# Shaping a minibinder for holo-[acyl-carrier-protein] synthase

The target, holo-[acyl-carrier-protein] synthase from Streptomycetaceae: MTRPQPTAAGGGDGSGQGGSGGVGIRTGTDIVPTSRVNSLVRESGERFLETLLTAGEIEDCTTDRGISLDAVAARLAAKEAVFKTLHAPRSSLPWLSIEVRRTSGGWPEVELHGVARTLALEAGVAELSVSISHDGGFAIAVAVAAVRQ

The starting binder, 93 residues long: FNVDKLGLPPELGARVEAFFNEISDDALERYENPTPEDIEHAKAVLRQHFTVDELEEIGDAMQFIVIHSDDKEVVRFLANMVNIIHDVIKAAQ

In silico complex, binder last:
Amino acid sequence: MTRPQPTAAGGGDGSGQGGSGGVGIRTGTDIVPTSRVNSLVRESGERFLETLLTAGEIEDCTTDRGISLDAVAARLAAKEAVFKTLHAPRSSLPWLSIEVRRTSGGWPEVELHGVARTLALEAGVAELSVSISHDGGFAIAVAVAAVRQ
Amino acid sequence: FNVDKLGLPPELGARVEAFFNEISDDALERYENPTPEDIEHAKAVLRQHFTVDELEEIGDAMQFIVIHSDDKEVVRFLANMVNIIHDVIKAAQ
């Protein structure tokens, strides 16, 4: 049974917690088929990945048997999910400016550079977190942003 | 190739269209499989007409199409353009 309560409804509605402080939450999600990455590499070559992924990200996606298409798909999904949390006035995702690295503990962390960092500051984003998974030929990412109001 | 599909600000889009016309009578055909001379020509024209910030925005927009489009000719053309743009950006840093 549900009751009326504030939800993450679109624009202008403010937070659902009037008394709890000045931090809001934004989310972004994205799904990338691994087959899309395979097609991208076949048609555009592996060099093209250097225009989308930092050297560190390519290192994180590379195994003894070469680059992992699942790991690449996960990074593309994560970059798109993070970009959605920025509510940026531009439509062009700054691919190299949103960096998703694997920590020594194995989980992903997001670092924003250049124009992505500026967009996040303008949006009031204080913290960003991302989680990724892949299965069945798909990669999914969820990004969560803590936003100062 | 329809430059409007890049979704750039109109003034920047018009300058990208002018760039395509400057590098070739048919940039889509020429830059699907460019020669080394074609690549150097495009780099020179890009350096002359765009800032690094503009090149980053143009490249980002082209990358979106490369990732999402099923049109192999357009994908090949734009991927080559992105690689050229990326080289110009790297050389400027």

The site on the target combines a helical surface, bearing Glu43, Arg47, Phe48, Thr51 and Leu52, with Trp95 and the loop just before it. The binder approaches with its fourth and fifth helices. Nobody has measured binding here: every structure and outcome is a computed prediction.

Each mutant is made from, and compared with, the working design, meaning the best one so far. Residues belong to the binder unless identified as the target's.

## Helix 5 and the binder's loops

Q: Does Arg76→His/Asn83→Leu help or harm binding?

A: It is predicted to help. Both positions lie on helix 5. Asn83 rests against target Arg47, while leucine also reaches target Phe48, whose ring is a natural partner for a hydrocarbon side chain. Arg76 forms a salt bridge with target Glu43, which histidine only grazes, and Gln63 loses some packing against target Thr51. The added nonpolar contact may outweigh these losses, though the substitutions cannot be judged separately. This mutant becomes the working design.

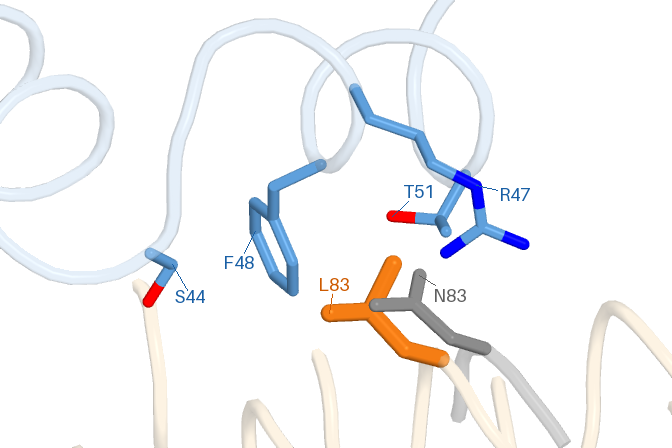
Asn83→Leu, with the old side chain gray, the new one orange, and target Ser44, Arg47, Phe48 and Thr51 blue. These views use one predicted model apiece and draw its polar contacts as dashes; the description keeps to bonds found in a majority of the models.

Q: Will the target be bound less tightly after Asp70→Asn/Lys72→Arg?

A: No, about equally tightly, by prediction. Neutralizing loop residue Asp70 removes its salt bridge to target Arg36, while arginine at 72 on helix 5 preserves lysine's bridge to target Glu43. The lost bridge seems dispensable, unless the arginine compensates. Neither substitution is kept.

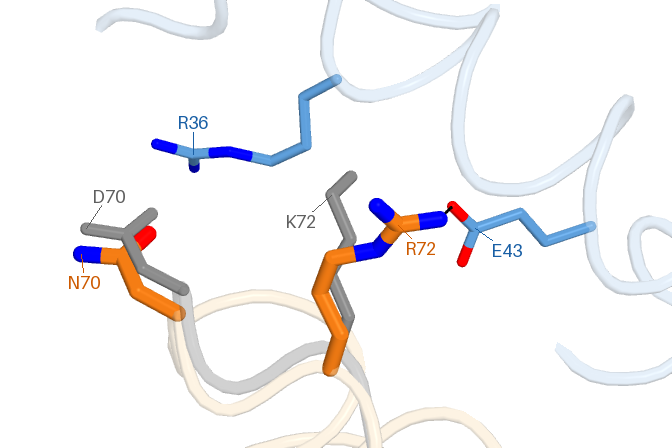
Asp70→Asn/Lys72→Arg beside target Arg36 and Glu43.

Q: Would Gly7→Gln make a stronger or a weaker candidate?

A: Neither; its predicted binding is equivalent. This loop glycine hydrogen-bonds to target Ser91 through its backbone, and glutamine bonds to the same serine, gaining no new partner. Glycine stays.

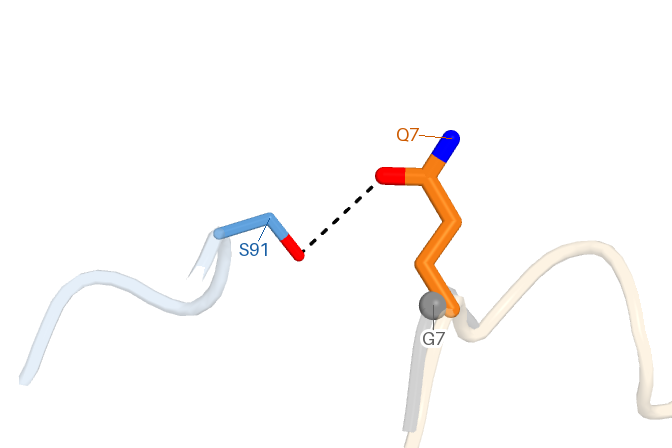
Gly7→Gln beside target Ser91.

## The two contact helices and their scaffold

Q: Plainly, does Phe64→Leu/Leu83→Pro help or harm?

A: It harms predicted binding greatly. On helix 4, Phe64 brushes target Glu80 and Trp95, whereas leucine makes no lasting contact. Proline at 83 still meets target Arg47 but trades target Phe48 for Thr51. Ala79 gains contact with target Ser44, and Asp60 loses its packing against target Trp95. Proline lacks the backbone NH that a helix relies on, so strain in helix 5 is a plausible cause, although either substitution may contribute. Both are discarded.

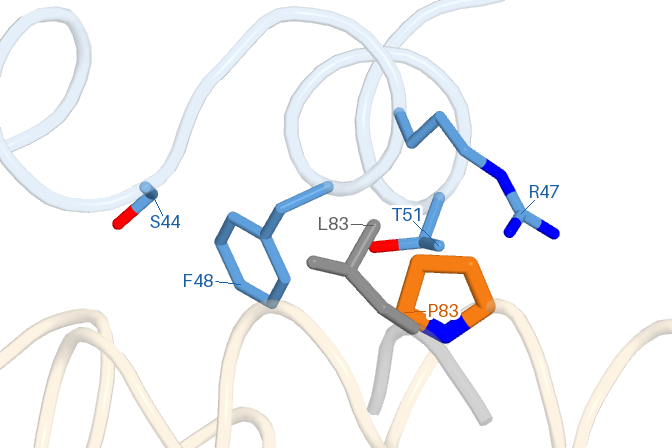
Leu83→Pro among target Ser44, Arg47, Phe48 and Thr51.

Q: Will the target be held less tightly after His49→Arg?

A: No, the expected hold is about the same. At this helix 3 position neither side chain steadily touches the target, so the added charge presumably has little to act on. Histidine remains.

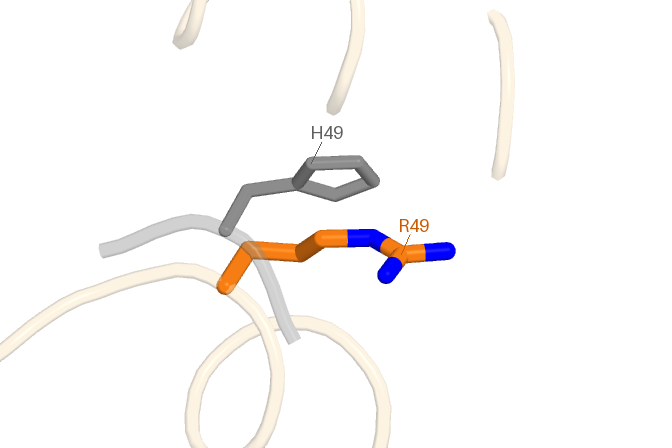
His49→Arg, with no target residue near enough to draw.

Q: Is Val66→Trp/His76→Arg a stronger or a weaker candidate?

A: Far weaker, the prediction says. Val66 on helix 4 sits against target Phe48. Tryptophan also reaches target Leu40, Ser44 and Leu52, hydrogen-bonding to the serine. Arg76 restores the salt bridge to target Glu43, and Gln63 regains packing against target Thr51. Yet Ile67 loses target Leu52, and His68 loses its hydrogen bond to target Glu80. The bulky ring may win its contacts by displacing its neighbors, though it is not tested alone. The mutant is dropped.

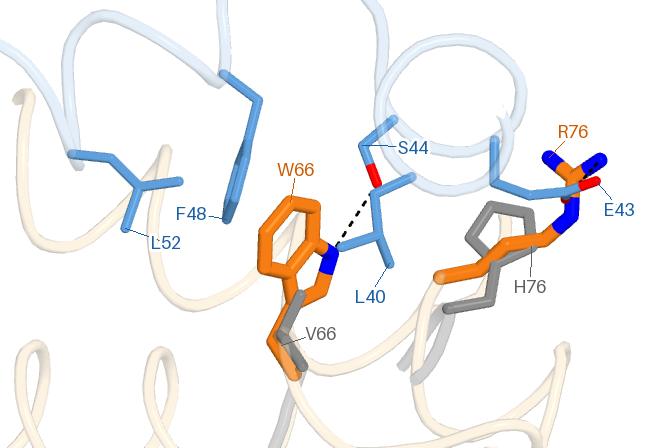
Val66→Trp/His76→Arg with target Leu40, Glu43, Ser44, Phe48 and Leu52.

Q: Does Ala14→Glu/His86→Phe help or harm?

A: Neither, really, as modelled. Position 14 on helix 1 has no steady target partner before or after. On helix 5, phenylalanine lies against target Thr51 as histidine does. Gln63 and Phe64 gain packing against target Thr51 and Trp95 respectively, while Lys72 loses its bridge to target Glu43, and these shifts may cancel. The working design is unchanged.

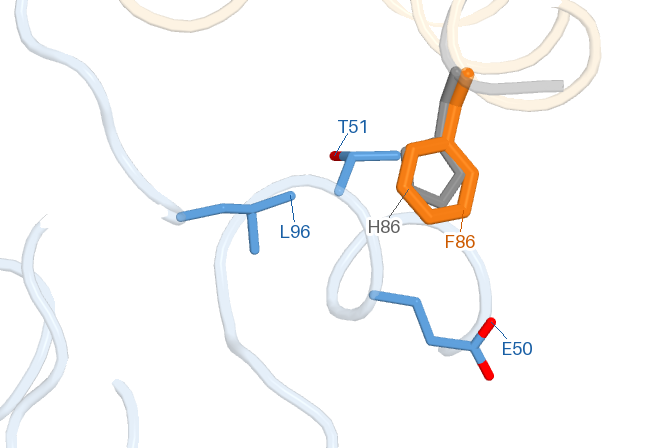
His86→Phe near target Glu50, Thr51 and Leu96.

Q: Will binding be looser after Phe64→Tyr/His76→Tyr?

A: No, it is predicted to be tighter. Glancing contacts become fuller ones: Tyr64 settles against target Trp95, and Tyr76 against target Glu43. Tyrosine offers a broad ring with a polar tip, which may suit a surface that mixes aromatic and charged groups. The credit cannot be divided, and both substitutions enter the working design.

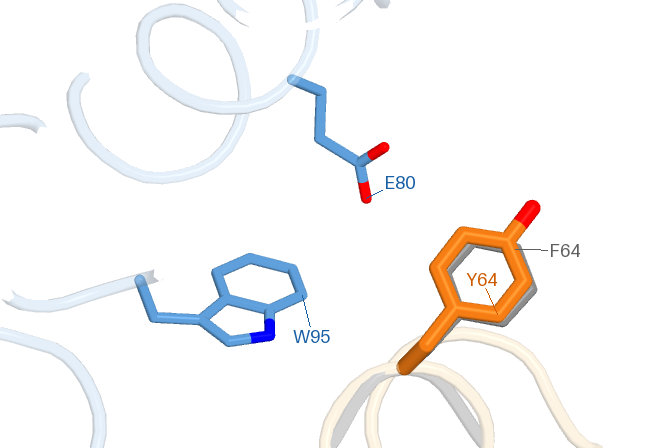
Phe64→Tyr beside target Glu80 and Trp95.

Q: Would Gln63→Asn be a stronger or a weaker candidate?

A: Stronger, it seems from the prediction, and here a single substitution is responsible. Both amides at this helix 4 position nestle among target Phe48, Leu52 and Trp95 and hydrogen-bond to the backbone and side chain of target Thr51, so their own contacts do not explain the gain. Perhaps the shorter side chain lets the helices seat better, since His86 now also touches target Glu50. Asn63 is carried forward.

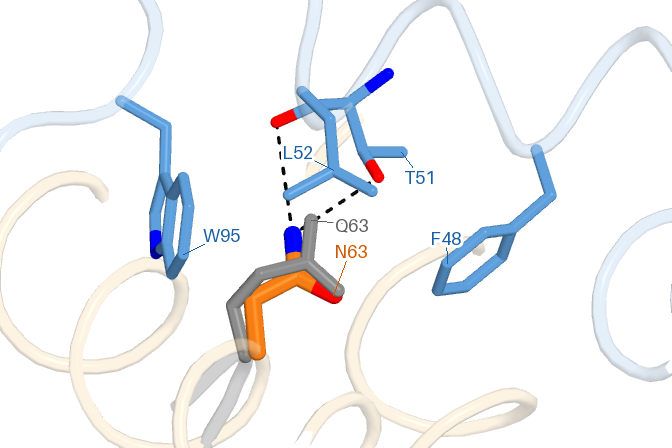
Gln63→Asn among target Phe48, Thr51, Leu52 and Trp95.

## Near target Ser92 and Glu43

Q: Is Leu8→Phe a help or a harm?

A: Neither, in predicted binding. Both side chains at this loop position merely skim target Ser92, so the larger ring finds nothing more to cover. Leucine stays.

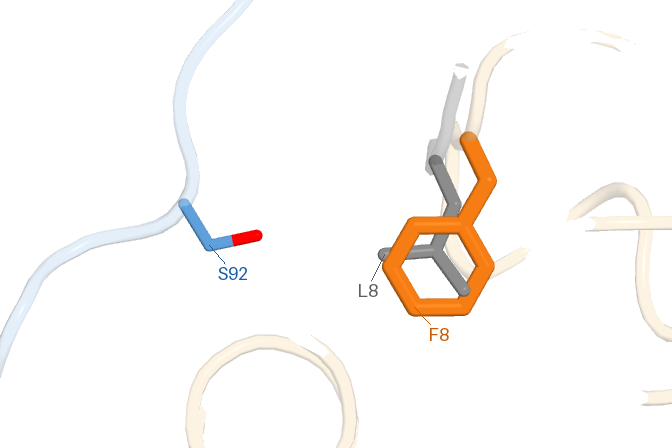
Leu8→Phe beside target Ser92.

Q: Will the target be bound less tightly after Glu32→Met/Tyr76→Arg?

A: No, computed binding is about equal. Position 32 on helix 2 makes no stable target contact either way. Tyr76 now both leans on and hydrogen-bonds to target Glu43, and arginine replaces this with a salt bridge. The acid apparently accepts either partner in this setting. Neither substitution is adopted.

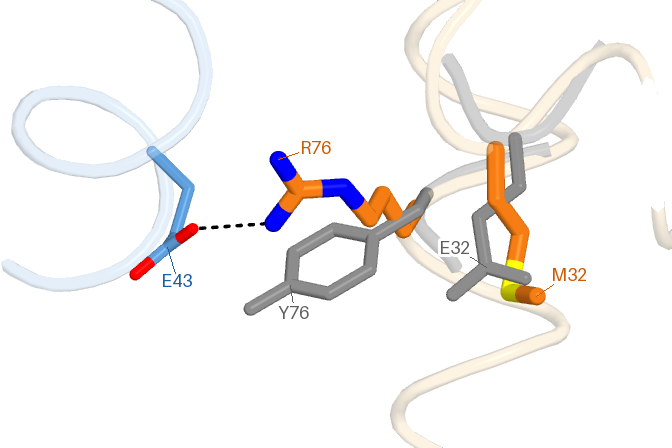
Glu32→Met/Tyr76→Arg, shown with target Glu43.

## Across target Trp95, Thr51 and Phe48

Q: Does Asp60→Met/Asn63→Val give a stronger or a weaker candidate?

A: A much weaker one, by prediction. Asp60 on helix 4 lies along target Leu93, Pro94 and Trp95, with a backbone hydrogen bond to the tryptophan; methionine retains only the proline contact. Valine at 63 touches only target Trp95 and has no amide to bond with target Thr51. Tyr64, Ser69 and His86 also lose contacts, although Lys72 gains a bridge to target Glu43. The polar pair probably positions the helix in a way these greasier residues cannot. The working design stands.

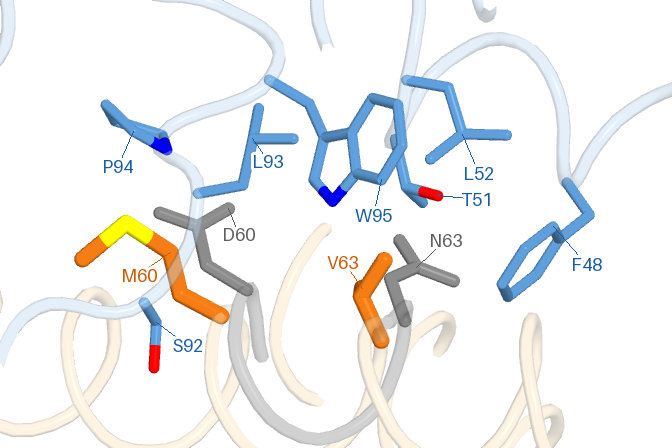
Asp60→Met/Asn63→Val with target Phe48, Thr51, Leu52, Leu93, Pro94 and Trp95.

Q: Does Asp60→Thr/Leu83→Arg help or harm?

A: It harms modelled binding severely. Threonine keeps the backbone bond and the contacts with target Pro94 and Trp95, but loses target Leu93. Arg83 still touches target Phe48, yet brings positive charge close to target Arg47, and His86 parts from target Glu50. Repulsion plausibly adds to a poorer fit at 60. Both substitutions are left behind.

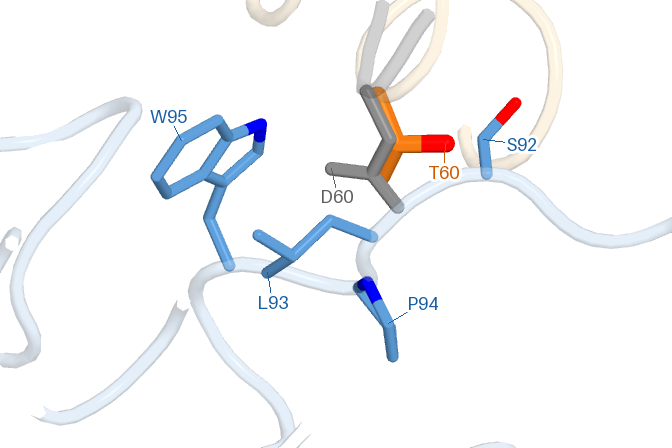
Asp60→Thr beside target Ser92, Leu93, Pro94 and Trp95.

Q: Will Ala79→Gln loosen the hold on the target?

A: No, the predicted hold is much the same. Glutamine on helix 5 preserves alanine's contact with target Phe48 and adds a hydrogen bond to target Ser44. That bond may only repay the cost of taking a flexible amide away from water. Alanine is retained.

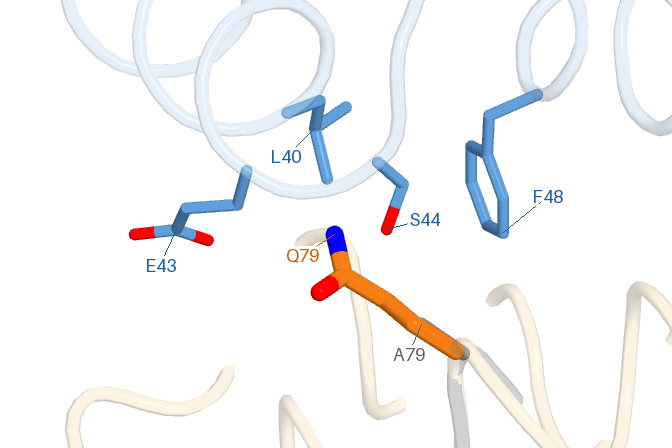
Ala79→Gln near target Leu40, Glu43, Ser44 and Phe48.

Q: Would His86→Tyr be a stronger or a weaker candidate?

A: Neither; it is predicted to be equivalent. Histidine touches target Glu50 and Thr51, and tyrosine only the latter. As with phenylalanine earlier, a ring against that threonine appears sufficient. Histidine stays.

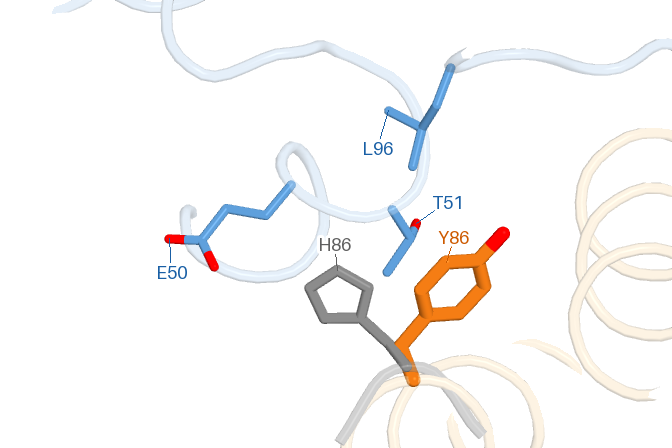
His86→Tyr near target Glu50, Thr51 and Leu96.

Q: And Asp60→Thr/Tyr76→Phe: does it help or harm?

A: It harms predicted binding. Thr60 holds on to target Trp95 but loses target Leu93 and Pro94, while Tyr64 slips off the tryptophan. Phe76 still touches target Glu43 but has no hydroxyl to bond with it. Both mutants containing Thr60 fare poorly, which casts suspicion on it without isolating it. This one is also set aside.

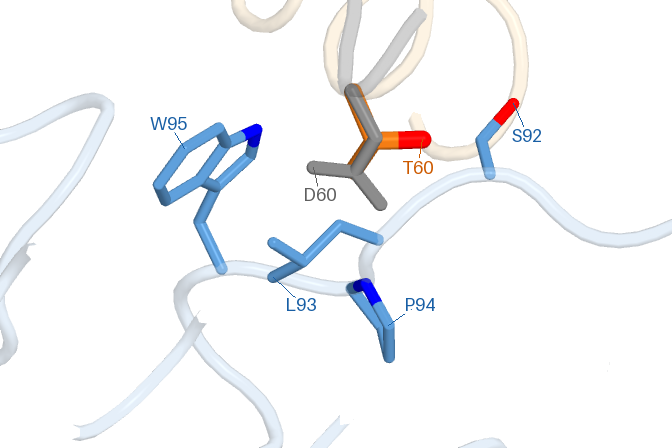
Asp60→Thr against target Ser92, Leu93, Pro94 and Trp95.

Q: Will the target be bound less tightly after Tyr64→Ser/Ile67→Tyr?

A: Yes, far less tightly, as computed. Serine scarcely reaches target Trp95, where Tyr64 normally rests. Ile67 on helix 4 touches target Leu52 and Trp95 and has a backbone hydrogen bond with target Arg36. Tyrosine there contacts target Arg36, Leu76 and Trp95, giving up that bond and target Leu52. Asp60 and Asn63 both lose the tryptophan, suggesting that moving the bulk one helical turn along unseats the whole cluster. Neither substitution is kept.

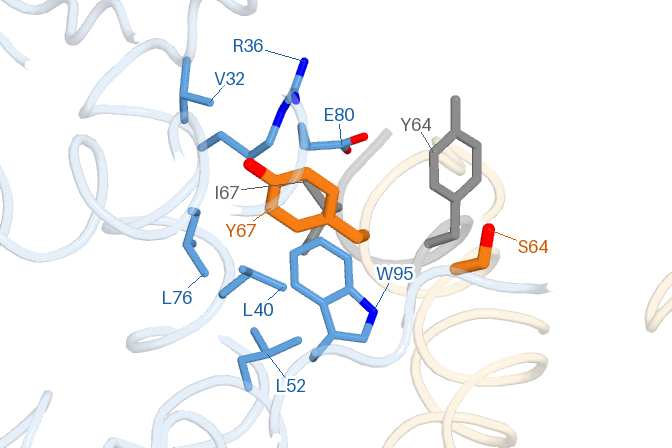
Tyr64→Ser/Ile67→Tyr with target Arg36, Leu52, Leu76, Glu80 and Trp95.

Q: Is Asn63→Asp/Tyr64→Arg a stronger or a weaker candidate?

A: Far weaker in prediction, and no reliable bound arrangement emerges, so its contacts are unknown. In the working design, Asn63 sits among nonpolar groups and bonds to target Thr51, while Tyr64 meets target Trp95. Aspartate would bury a charge and remove a hydrogen-bond donor, and arginine would remove an aromatic ring; either could contribute. The mutant is discarded.

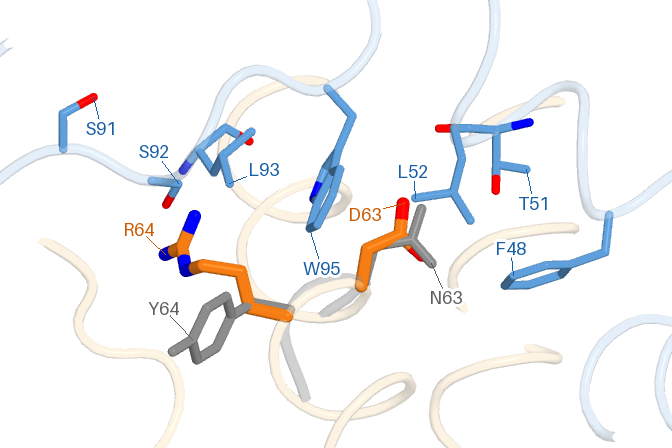
Asn63→Asp/Tyr64→Arg laid onto the working design's pose, near target Phe48, Thr51, Leu52 and Trp95.

## The whole interface

The best design carries Gln63→Asn/Phe64→Tyr/Arg76→Tyr/Asn83→Leu. It is predicted to bind far better than the start, with a confidently modelled interface.

Its sequence: FNVDKLGLPPELGARVEAFFNEISDDALERYENPTPEDIEHAKAVLRQHFTVDELEEIGDAMNYIVIHSDDKEVVYFLANMVLIIHDVIKAAQ

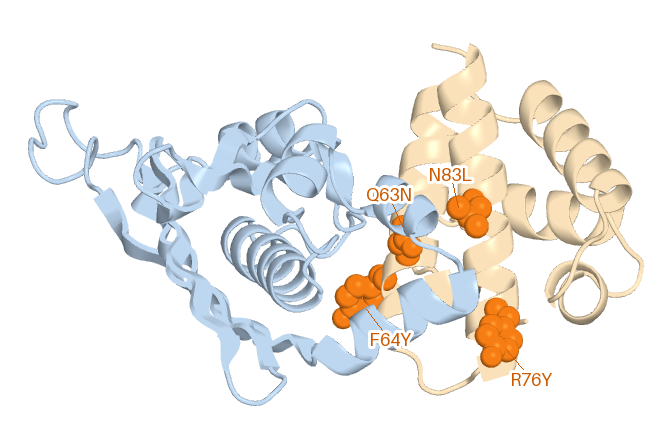
The final complex, with the target pale blue, the binder pale orange, and side chains that differ from the start as orange spheres.

The predictions favor a binder that closely fits the patch formed by target Phe48, Leu52 and Trp95 while satisfying target Thr51. On helix 4, that means a short neutral amide at 63, the one gain traced to a single substitution. Around it they favor aspartate at 60, tyrosine at 64, and modest branched side chains at 66 and 67, though this evidence comes from paired substitutions.

On helix 5, they favor a nonpolar, helix-friendly leucine at 83 against target Arg47 and Phe48, and a partner for target Glu43 at 76, either tyrosine or arginine. Position 86 accepts several rings and 79 tolerates glutamine, while the substitutions tried in loops or away from the interface make little difference.

The changes to avoid are those seen in the mutants predicted to bind worst: proline or positive charge at 83, large rings at 66 or 67, loss of the ring at 64, replacement of Asp60, and a nonpolar or acidic residue at 63. A side chain's extra contacts seem to count for little if its neighbors lose their own.